The target is an SseB protein N-terminal domain-containing protein from Microterricola, and the sequence used here may be just one domain of it.

Target sequence: MSAARPATALERAIARAQQGSISPVTLLWTLSASEIVLLGMEKPPAGALPSSPFLLEDGAKTLLALFTHEDRAQPFLEANPATAPVSGMTVLTRLPDGLGIIVNPGSRLGCEIPAASISEFVEELLSTVIEGSDHAARADAHAVGLRPRIASPCTAQLV

The site is a mostly helical surface that mixes nonpolar side chains with polar and charged ones. Facing it is a 70-residue minibinder with four helices.

Starting binder sequence: MSEKYNLKEILEEVSKILEEKGINPKEVSVEDILEIIFQLLGKEDAIEIILKADGLSKEDIEDILEIDKE

Predicted structure:
Amino acid sequence: MSAARPATALERAIARAQQGSISPVTLLWTLSASEIVLLGMEKPPAGALPSSPFLLEDGAKTLLALFTHEDRAQPFLEANPATAPVSGMTVLTRLPDGLGIIVNPGSRLGCEIPAASISEFVEELLSTVIEGSDHAARADAHAVGLRPRIASPCTAQLV
Amino acid sequence: MSEKYNLKEILEEVSKILEEKGINPKEVSVEDILEIIFQLLGKEDAIEIILKADGLSKEDIEDILEIDKE
Repeated sequence: MSAARPATALERAIARAQQGSISPVTLLWTLSASEIVLLGMEKPPAGALPSSPFLLEDGAKTLLALFTHEDRAQPFLEANPATAPVSGMTVLTRLPDGLGIIVNPGSRLGCEIPAASISEFVEELLSTVIEGSDHAARADAHAVGLRPRIASPCTAQLV
Repeated sequence: MSEKYNLKEILEEVSKILEEKGINPKEVSVEDILEIIFQLLGKEDAIEIILKADGLSKEDIEDILEIDKE
């Protein structure tokens, strides 16, 4: 048995997620902060997603292939010769509906992220910002007359 | 700076920054939100906060981020 040593923060997070030490939501946050590589048929403009990206079909689902760094993409370059360094944030925010992600396909340091999980991450982030704005306004109103109830935000947001 | 922030407080600060820029938070994109968070904290500090909230030890977080390898 030879295990490739994780080479990036995202790969180290994936290894911990495989062990159950990092939640899927936390992995998505880590991905959003990471620089990754996409493959395609044509080189896109700088920072943009490829127009013909490398996709993998697994039964009824289609997955965008992501790579944590260029070495992980090596086996696929002959069929998908254009590399595109992109931020994970750009991928997660611009991914077409219904598309999941497979990180480092064929690698032990890979994982699959279902389309529904990406949608839930995006929707939860938006709703939390909207609620945070509303809470700030309502907290000001409550400070006039009543103490607000205290909730711990860091333990509630595994979902 | 980053040791005083939790995720809820970060998102409240994002809402404040959007208001200061004249951006309606109900019309904001997730990309705008994430960009503000990463500008406010830096990517490593944001990840550290999230990993800590998920219950990882300081040693595990430093290993993931490779803090102290220099």

Binder helices 1 and 2 lie against target W29, the region around M89 and the stretch from V122 to S133. Helix 3 runs along the target from I22 to E35, and helix 4 meets target R12 and R16. All structures and shifts in binding described here are computed predictions, not experimental observations. Each mutant is made from the best design so far and compared with it.

## Mutant 1: E31R+L65F

After E31R+L65F, does the binder hold the target more or less avidly? Far less avidly, the prediction suggests.

Binder E31, in helix 2, rests against target M89 and T93 and forms a salt bridge with R94, while binder L65 only grazes target R12. The mutant cannot be placed reliably on the target. An arginine facing R94 plausibly turns attraction into repulsion, though L65F may share the blame.

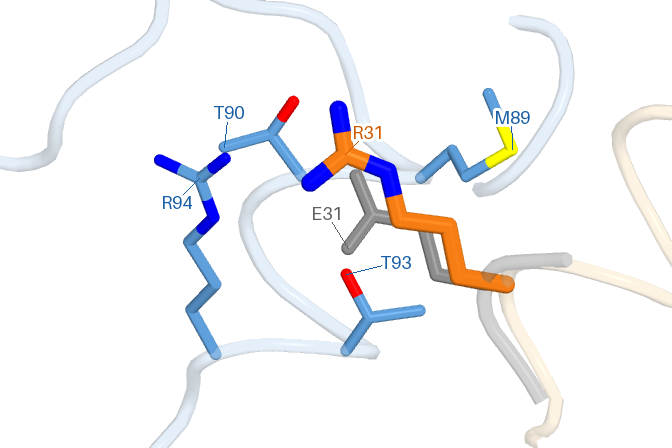
E31R beside target M89, T90, T93 and R94, with the old side chain in gray, the new one in orange and target residues in blue. These views use one predicted model apiece and draw its polar contacts as dashes; the text goes by what most predictions agree on, which may be fewer bonds.

## Mutant 2: K43I

In which direction does K43I shift affinity? Downward; predicted affinity drops.

Binder K43, in helix 3, lies against target A33 and pairs its charge with target E35. Isoleucine, shorter and uncharged, loses the salt bridge and hardly reaches A33. Binder E35 also leaves target M89, and binder I47 leaves target T30, so the cost seems to spread beyond the charge pair.

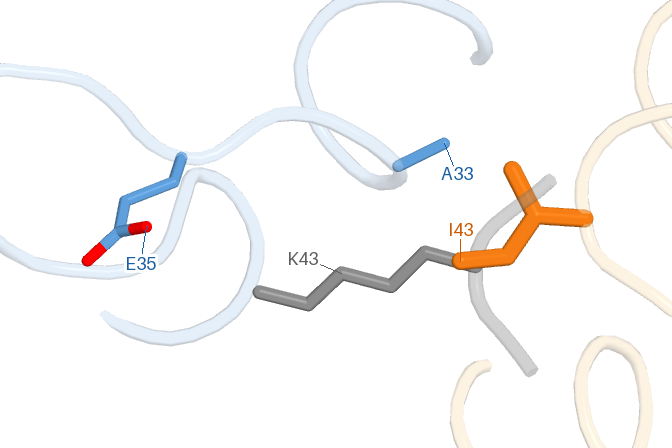
K43I with target A33 and E35.

## Mutant 3: K43R+I64V

Is K43R+I64V expected to keep, gain or lose binding? It is expected to lose some.

Binder R43 stays positive and touches target A33 and E35, but forms no salt bridge. In helix 4, the smaller V64 keeps target A9, R16 and a backbone hydrogen bond to R12, yet no longer packs against R12. The whole binder also shifts. Even conservative changes can disturb a fit, and either could be responsible here.

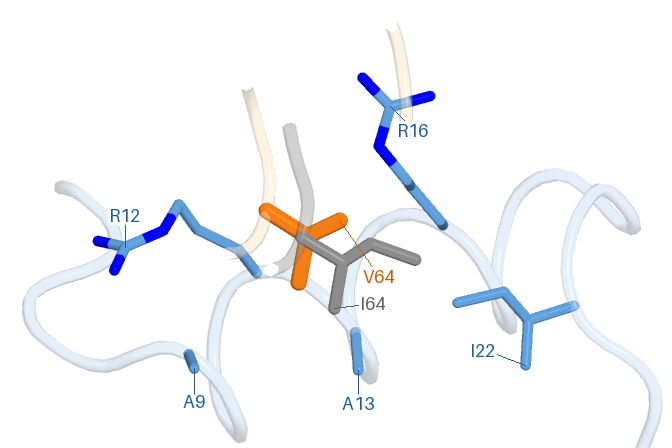
I64V among target A9, R12, A13, R16 and I22.

## Mutant 4: L18A+E66D

How would binding shift if the binder took on L18A+E66D? By the prediction, it would hardly move.

Binder L18 only brushes target V129, so alanine has little to lose. Near the binder's end, E66 forms a salt bridge with target R12, which the shorter aspartate scarcely reaches. That bridge appears dispensable. The starting binder remains the best design so far.

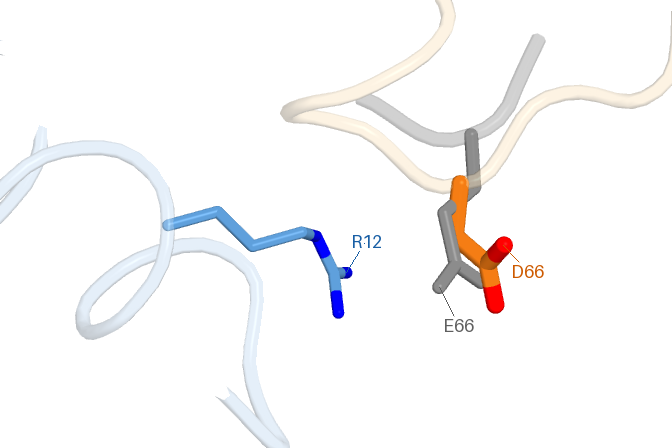
E66D with target R12.

## Mutant 5: L7I+A53Q

With L7I+A53Q, is the target bound more or less avidly? More avidly, as modelled, and both changes are carried forward.

Binder I7, in helix 1, touches target W29 as leucine does, and position 53 has no lasting contact before or after. Elsewhere, binder L11 gains target L125 and V129, binder S15 gains target G132, and binder I33 loses target L125. Helix 1 may settle more snugly, but neither change can be credited alone.

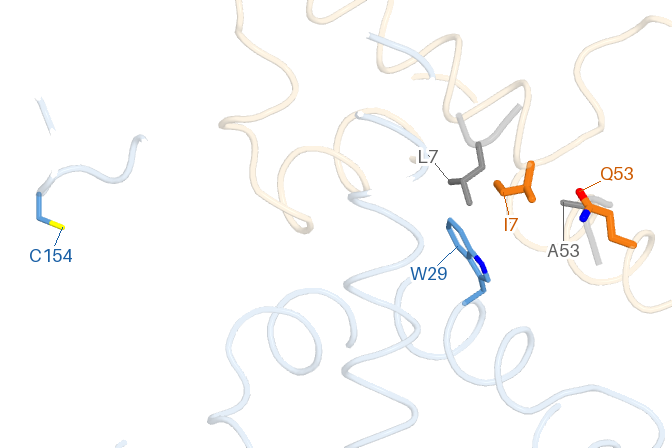
L7I and A53Q with target W29 and C154.

## Mutant 6: E27L

Which way does E27L move affinity? Neither way; computed affinity is about the same, and the change is not kept.

This binder loop position makes no steady contact with the target as either glutamate or leucine. A nonpolar side chain presumably offers little without a surface to be buried against.

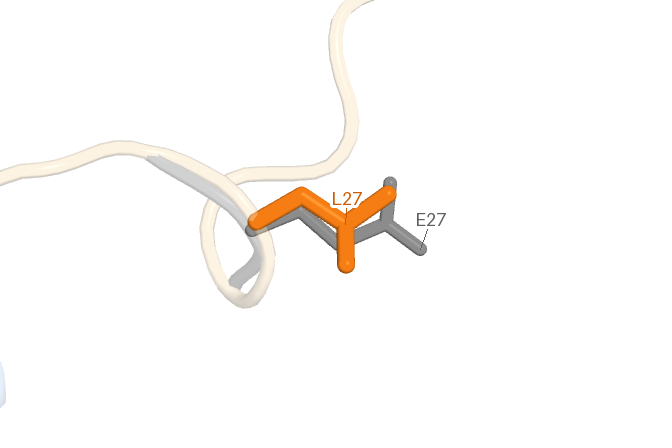
E27L, with the old binder laid onto the new pose and no target residue near enough to draw.

## Mutant 7: I33M

Should I33M keep, gain or lose binding? The prediction is a loss.

Binder I33, in helix 2, sits against target L126 and V129. Methionine keeps both and also reaches L125, while binder S15 slips off target G132. The contacts do not clearly explain the result. Perhaps compact, branched isoleucine fits this nonpolar patch better than a longer, flexible chain.

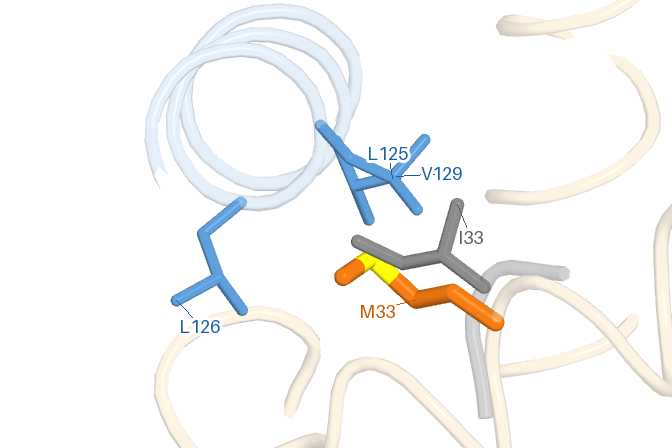
I33M against target L125, L126 and V129.

## Mutant 8: S15W+I47S

What would S15W+I47S do to binding? It is predicted to weaken it greatly.

Binder S15 hydrogen-bonds to the backbone of target V129 and lies close to G132 and S133. Binder I47, in helix 3, covers target W29, T30 and A33. No dependable bound structure emerges for the mutant. Tryptophan may crowd the first spot and serine may leave the second uncovered, but their effects cannot be separated.

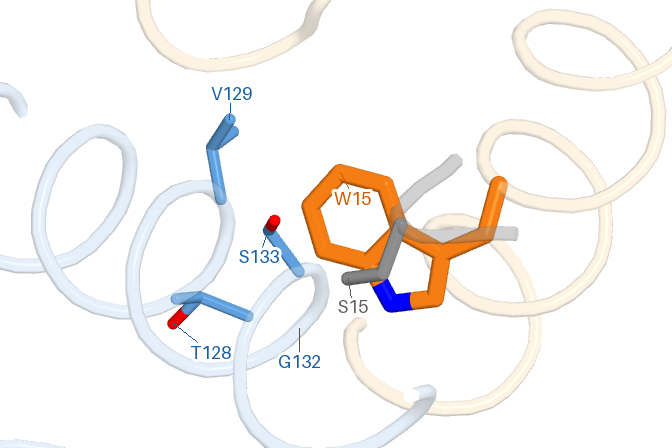
S15W beside target T128, V129, G132 and S133.

## Mutant 9: E31R+L34Q

After E31R+L34Q, does the binder bind more or less avidly? Much less avidly, according to the computation.

Arginine again replaces the binder's partner for target R94. Meanwhile, polar glutamine replaces binder L34, which nestles among the nonpolar target residues W29, M89 and L125. Where this mutant would sit is uncertain. Charge repulsion and the cost of burying an amide are both plausible causes.

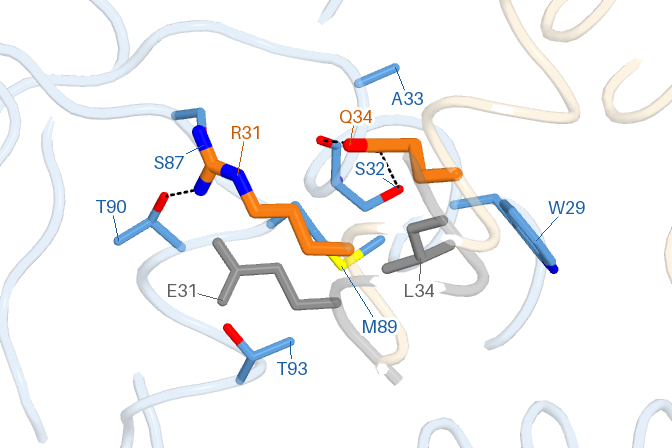
E31R and L34Q with target residues including W29, M89, T90 and T93.

## Mutant 10: D60N+E66G

In which direction does D60N+E66G push affinity? In neither; predicted affinity holds about level, and the pair is set aside.

In helix 4, binder N60 still lies against target R16, trading a salt bridge for a hydrogen bond. Binder G66 lets go of target R12. As with E66D, the charge at this end seems expendable, perhaps because binder D63 and I64 can still engage these arginines.

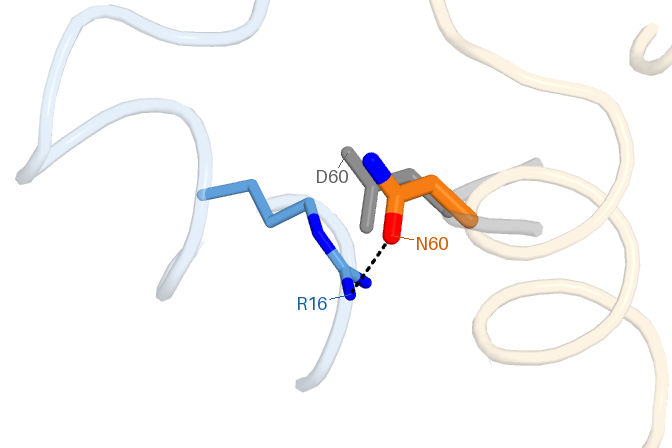
D60N with target R16.

## Mutant 11: K8R

Would you expect K8R to keep, gain or lose binding? It is predicted to keep it, with no gain to carry forward.

Binder K8, in helix 1, has no stable contact with the target, and arginine merely skims target T128. Exchanging positive side chains at the margin apparently matters little.

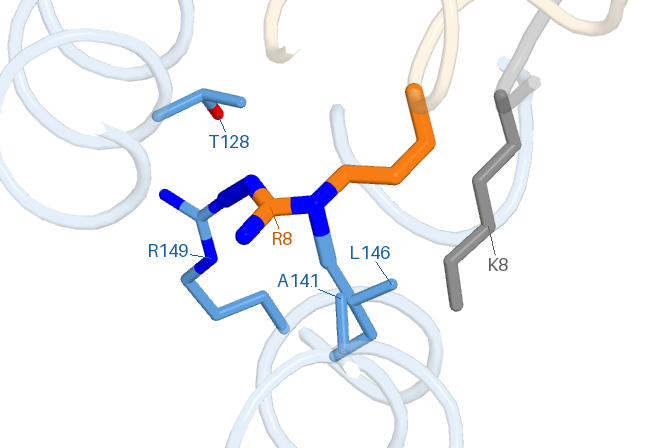
K8R with target T128, A141, L146 and R149.

## Mutant 12: V14I+I50G

How would binding respond to V14I+I50G? As modelled, it would stay much the same, so neither change is kept.

Binder position 14 loses target V129. In helix 3, G50 gives up packing against target T26 and W29 but makes a backbone hydrogen bond to T26. Binder L34 also loses target W29, while binder A46 gains a backbone hydrogen bond to it and binder S15 settles against target V129. These gains may offset the losses.

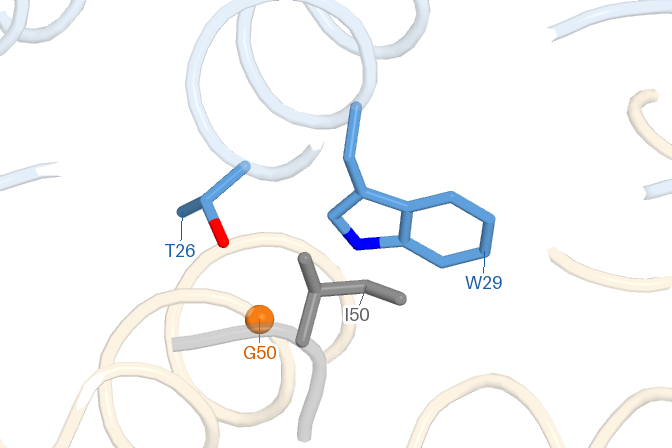
I50G with target T26 and W29.

## Mutant 13: L11Q

Does L11Q make the binder more or less avid for the target? Less avid, by the prediction.

Binder L11, in helix 1, spans target L125, T128 and V129. Glutamine keeps only the polar T128, which suggests that the patch prefers a hydrocarbon side chain. Binder I7, S15 and K26 also lose their respective contacts with target W29, G132 and I130, as though this side of the interface loosens.

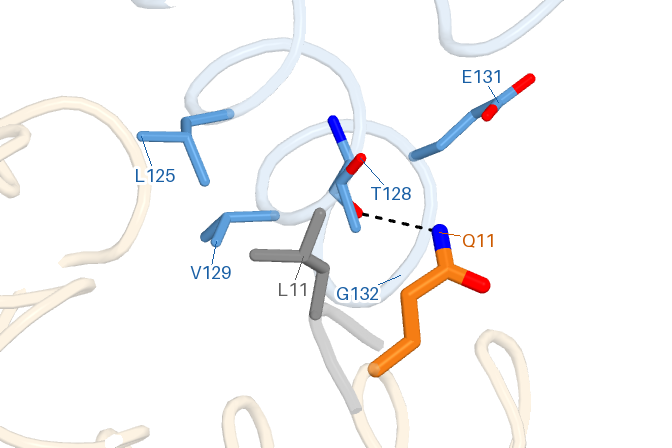
L11Q near target L125, T128, V129, E131 and G132.

## Mutant 14: L11M+L34Q+L51I

Which way does affinity go with L11M+L34Q+L51I? Downward; predicted affinity falls steeply.

Each of these binder leucines meets nonpolar surface: L11 at target L125 and V129, L34 at target W29, M89 and L125, and L51 at target I22. The mutant has no trustworthy placement from which to read new contacts. L34Q is a suspect, since it also appears in mutant 9, but both cases include other changes.

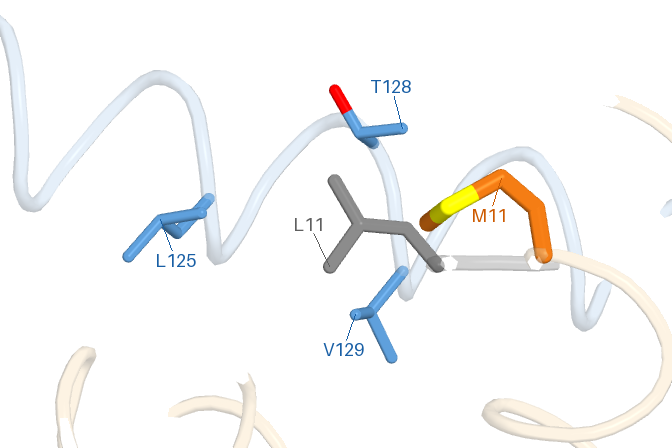
L11M, with the mutant laid onto the earlier design's pose, beside target L125, T128 and V129.

## Mutant 15: S15H+I50Y

Is S15H+I50Y likely to keep, gain or lose binding? It is expected to lose binding.

Binder H15 retains the hydrogen bond to the backbone of target V129 but leaves G132 and S133. Binder Y50 keeps target T26 and W29, adds hydrogen bonds with them and reaches V25. However, binder I7, L11 and K26 lose target W29, L125 and I130, respectively. Added bulk at either position may pry other parts of the interface apart.

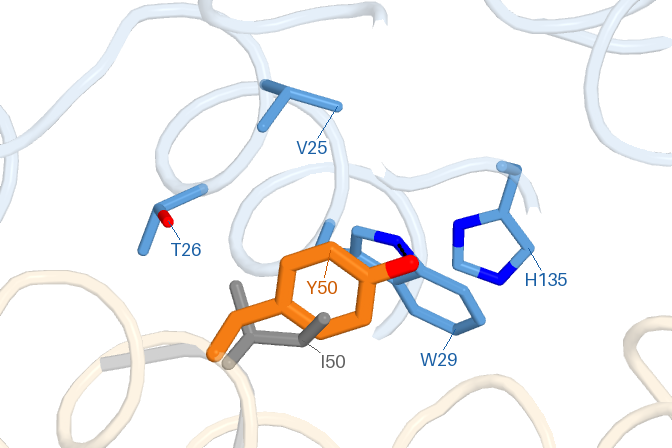
I50Y with target V25, T26, W29 and H135.

## Mutant 16: V30A

How would binding shift if the binder took on V30A? It is predicted to strengthen, making this the best design so far.

Binder V30, in helix 2, touches target T93, V122, L125 and L126. Alanine keeps only T93 and L126, but its binder neighbor E31 now packs against target T90 and hydrogen-bonds to it. The smaller side chain may let the helix seat itself in a way that suits this glutamate.

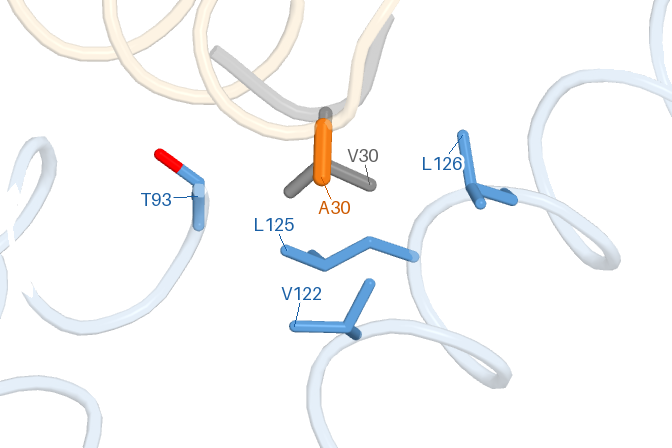
V30A among target T93, V122, L125 and L126.

## Mutant 17: M1N+E19K+I50V

After M1N+E19K+I50V, is the target held more or less avidly? More avidly, the computation suggests, and all three changes are carried forward.

Binder position 1 has no steady contact either way, and K19 gives up only a faint touch on target A136. Binder V50 meets target T26 and W29 as isoleucine does, while binder I47 loses W29. These contacts neither explain the gain nor single out a change.

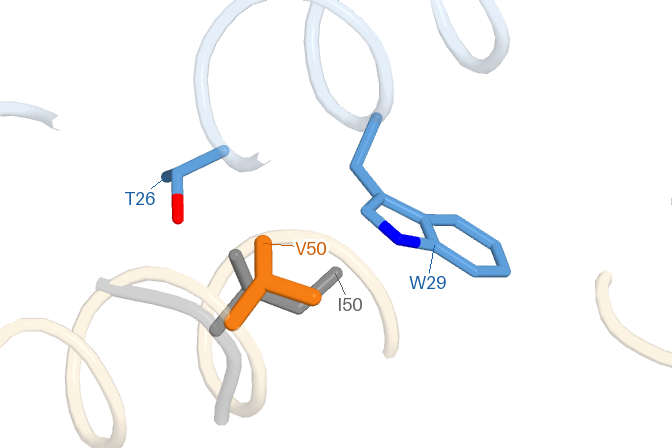
I50V with target T26 and W29.

## Mutant 18: L34F+L41I

In which direction does L34F+L41I shift affinity? In neither; predicted affinity is about unchanged, and the pair is not adopted.

Binder F34 keeps target W29, M89 and L125 and extends to S32, T93 and F121. Binder position 41 stays off the interface. Binder V50 gains a backbone hydrogen bond to target T26, but binder E31 loses its packing against target T90. The pocket seems to accept an aromatic ring without rewarding it.

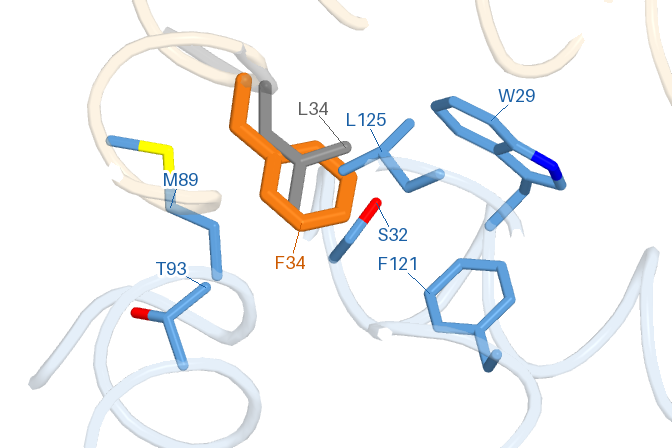
L34F among target W29, S32, M89, T93, F121 and L125.

## The final design

The best design overall is mutant 17, which carries M1N+L7I+E19K+V30A+I50V+A53Q. It is predicted to bind far better than the starting binder, and its interface is modelled with confidence.

Final binder sequence: NSEKYNIKEILEEVSKILKEKGINPKEVSAEDILEIIFQLLGKEDAIEIVLKQDGLSKEDIEDILEIDKE

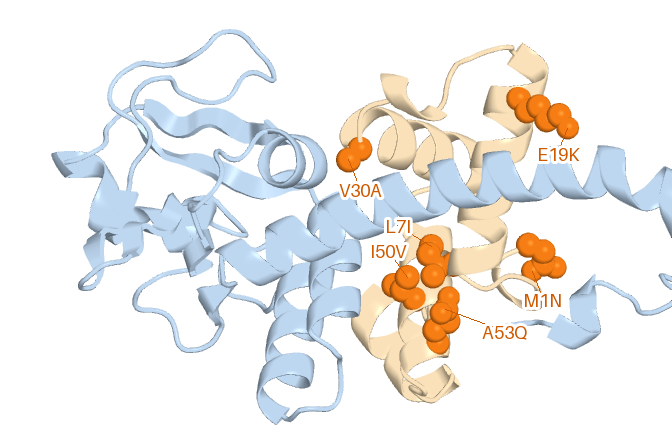
The whole final complex, with the target in pale blue, the binder in pale orange and side chains that differ from the start as orange spheres.

## What this target wants

The predictions favor a nonpolar center. Binder L11 and I33 cover the target helix around L125 and V129, while binder I7, L34, I37, F38 and I47 cover the surface around target W29, A33 and M89. Leucine suits position 11, isoleucine suits 33, and 34 accepts leucine or phenylalanine. Small side chains are favored nearby: alanine at 30 and, judging only from combined changes, serine at 15 and valine at 50.

Around this center, the favored design pairs binder E31 with target R94 and T90, and binder K43 with target E35. Binder D54 hydrogen-bonds to target S23 and T26, though no mutant tests it. Binder D63 and I64 meet target R12 and R16, while the charges at binder positions 60 and 66 appear optional.

The predictions argue against glutamine at 11, methionine at 33 and isoleucine at 43. With less certainty about individual blame, they also discourage arginine at 31 or 43, valine at 64, polar residues at 34 or 47, and bulky rings at 15 or 50. They favor side chains that fit while leaving their neighbors' contacts intact over those that simply touch more of the target.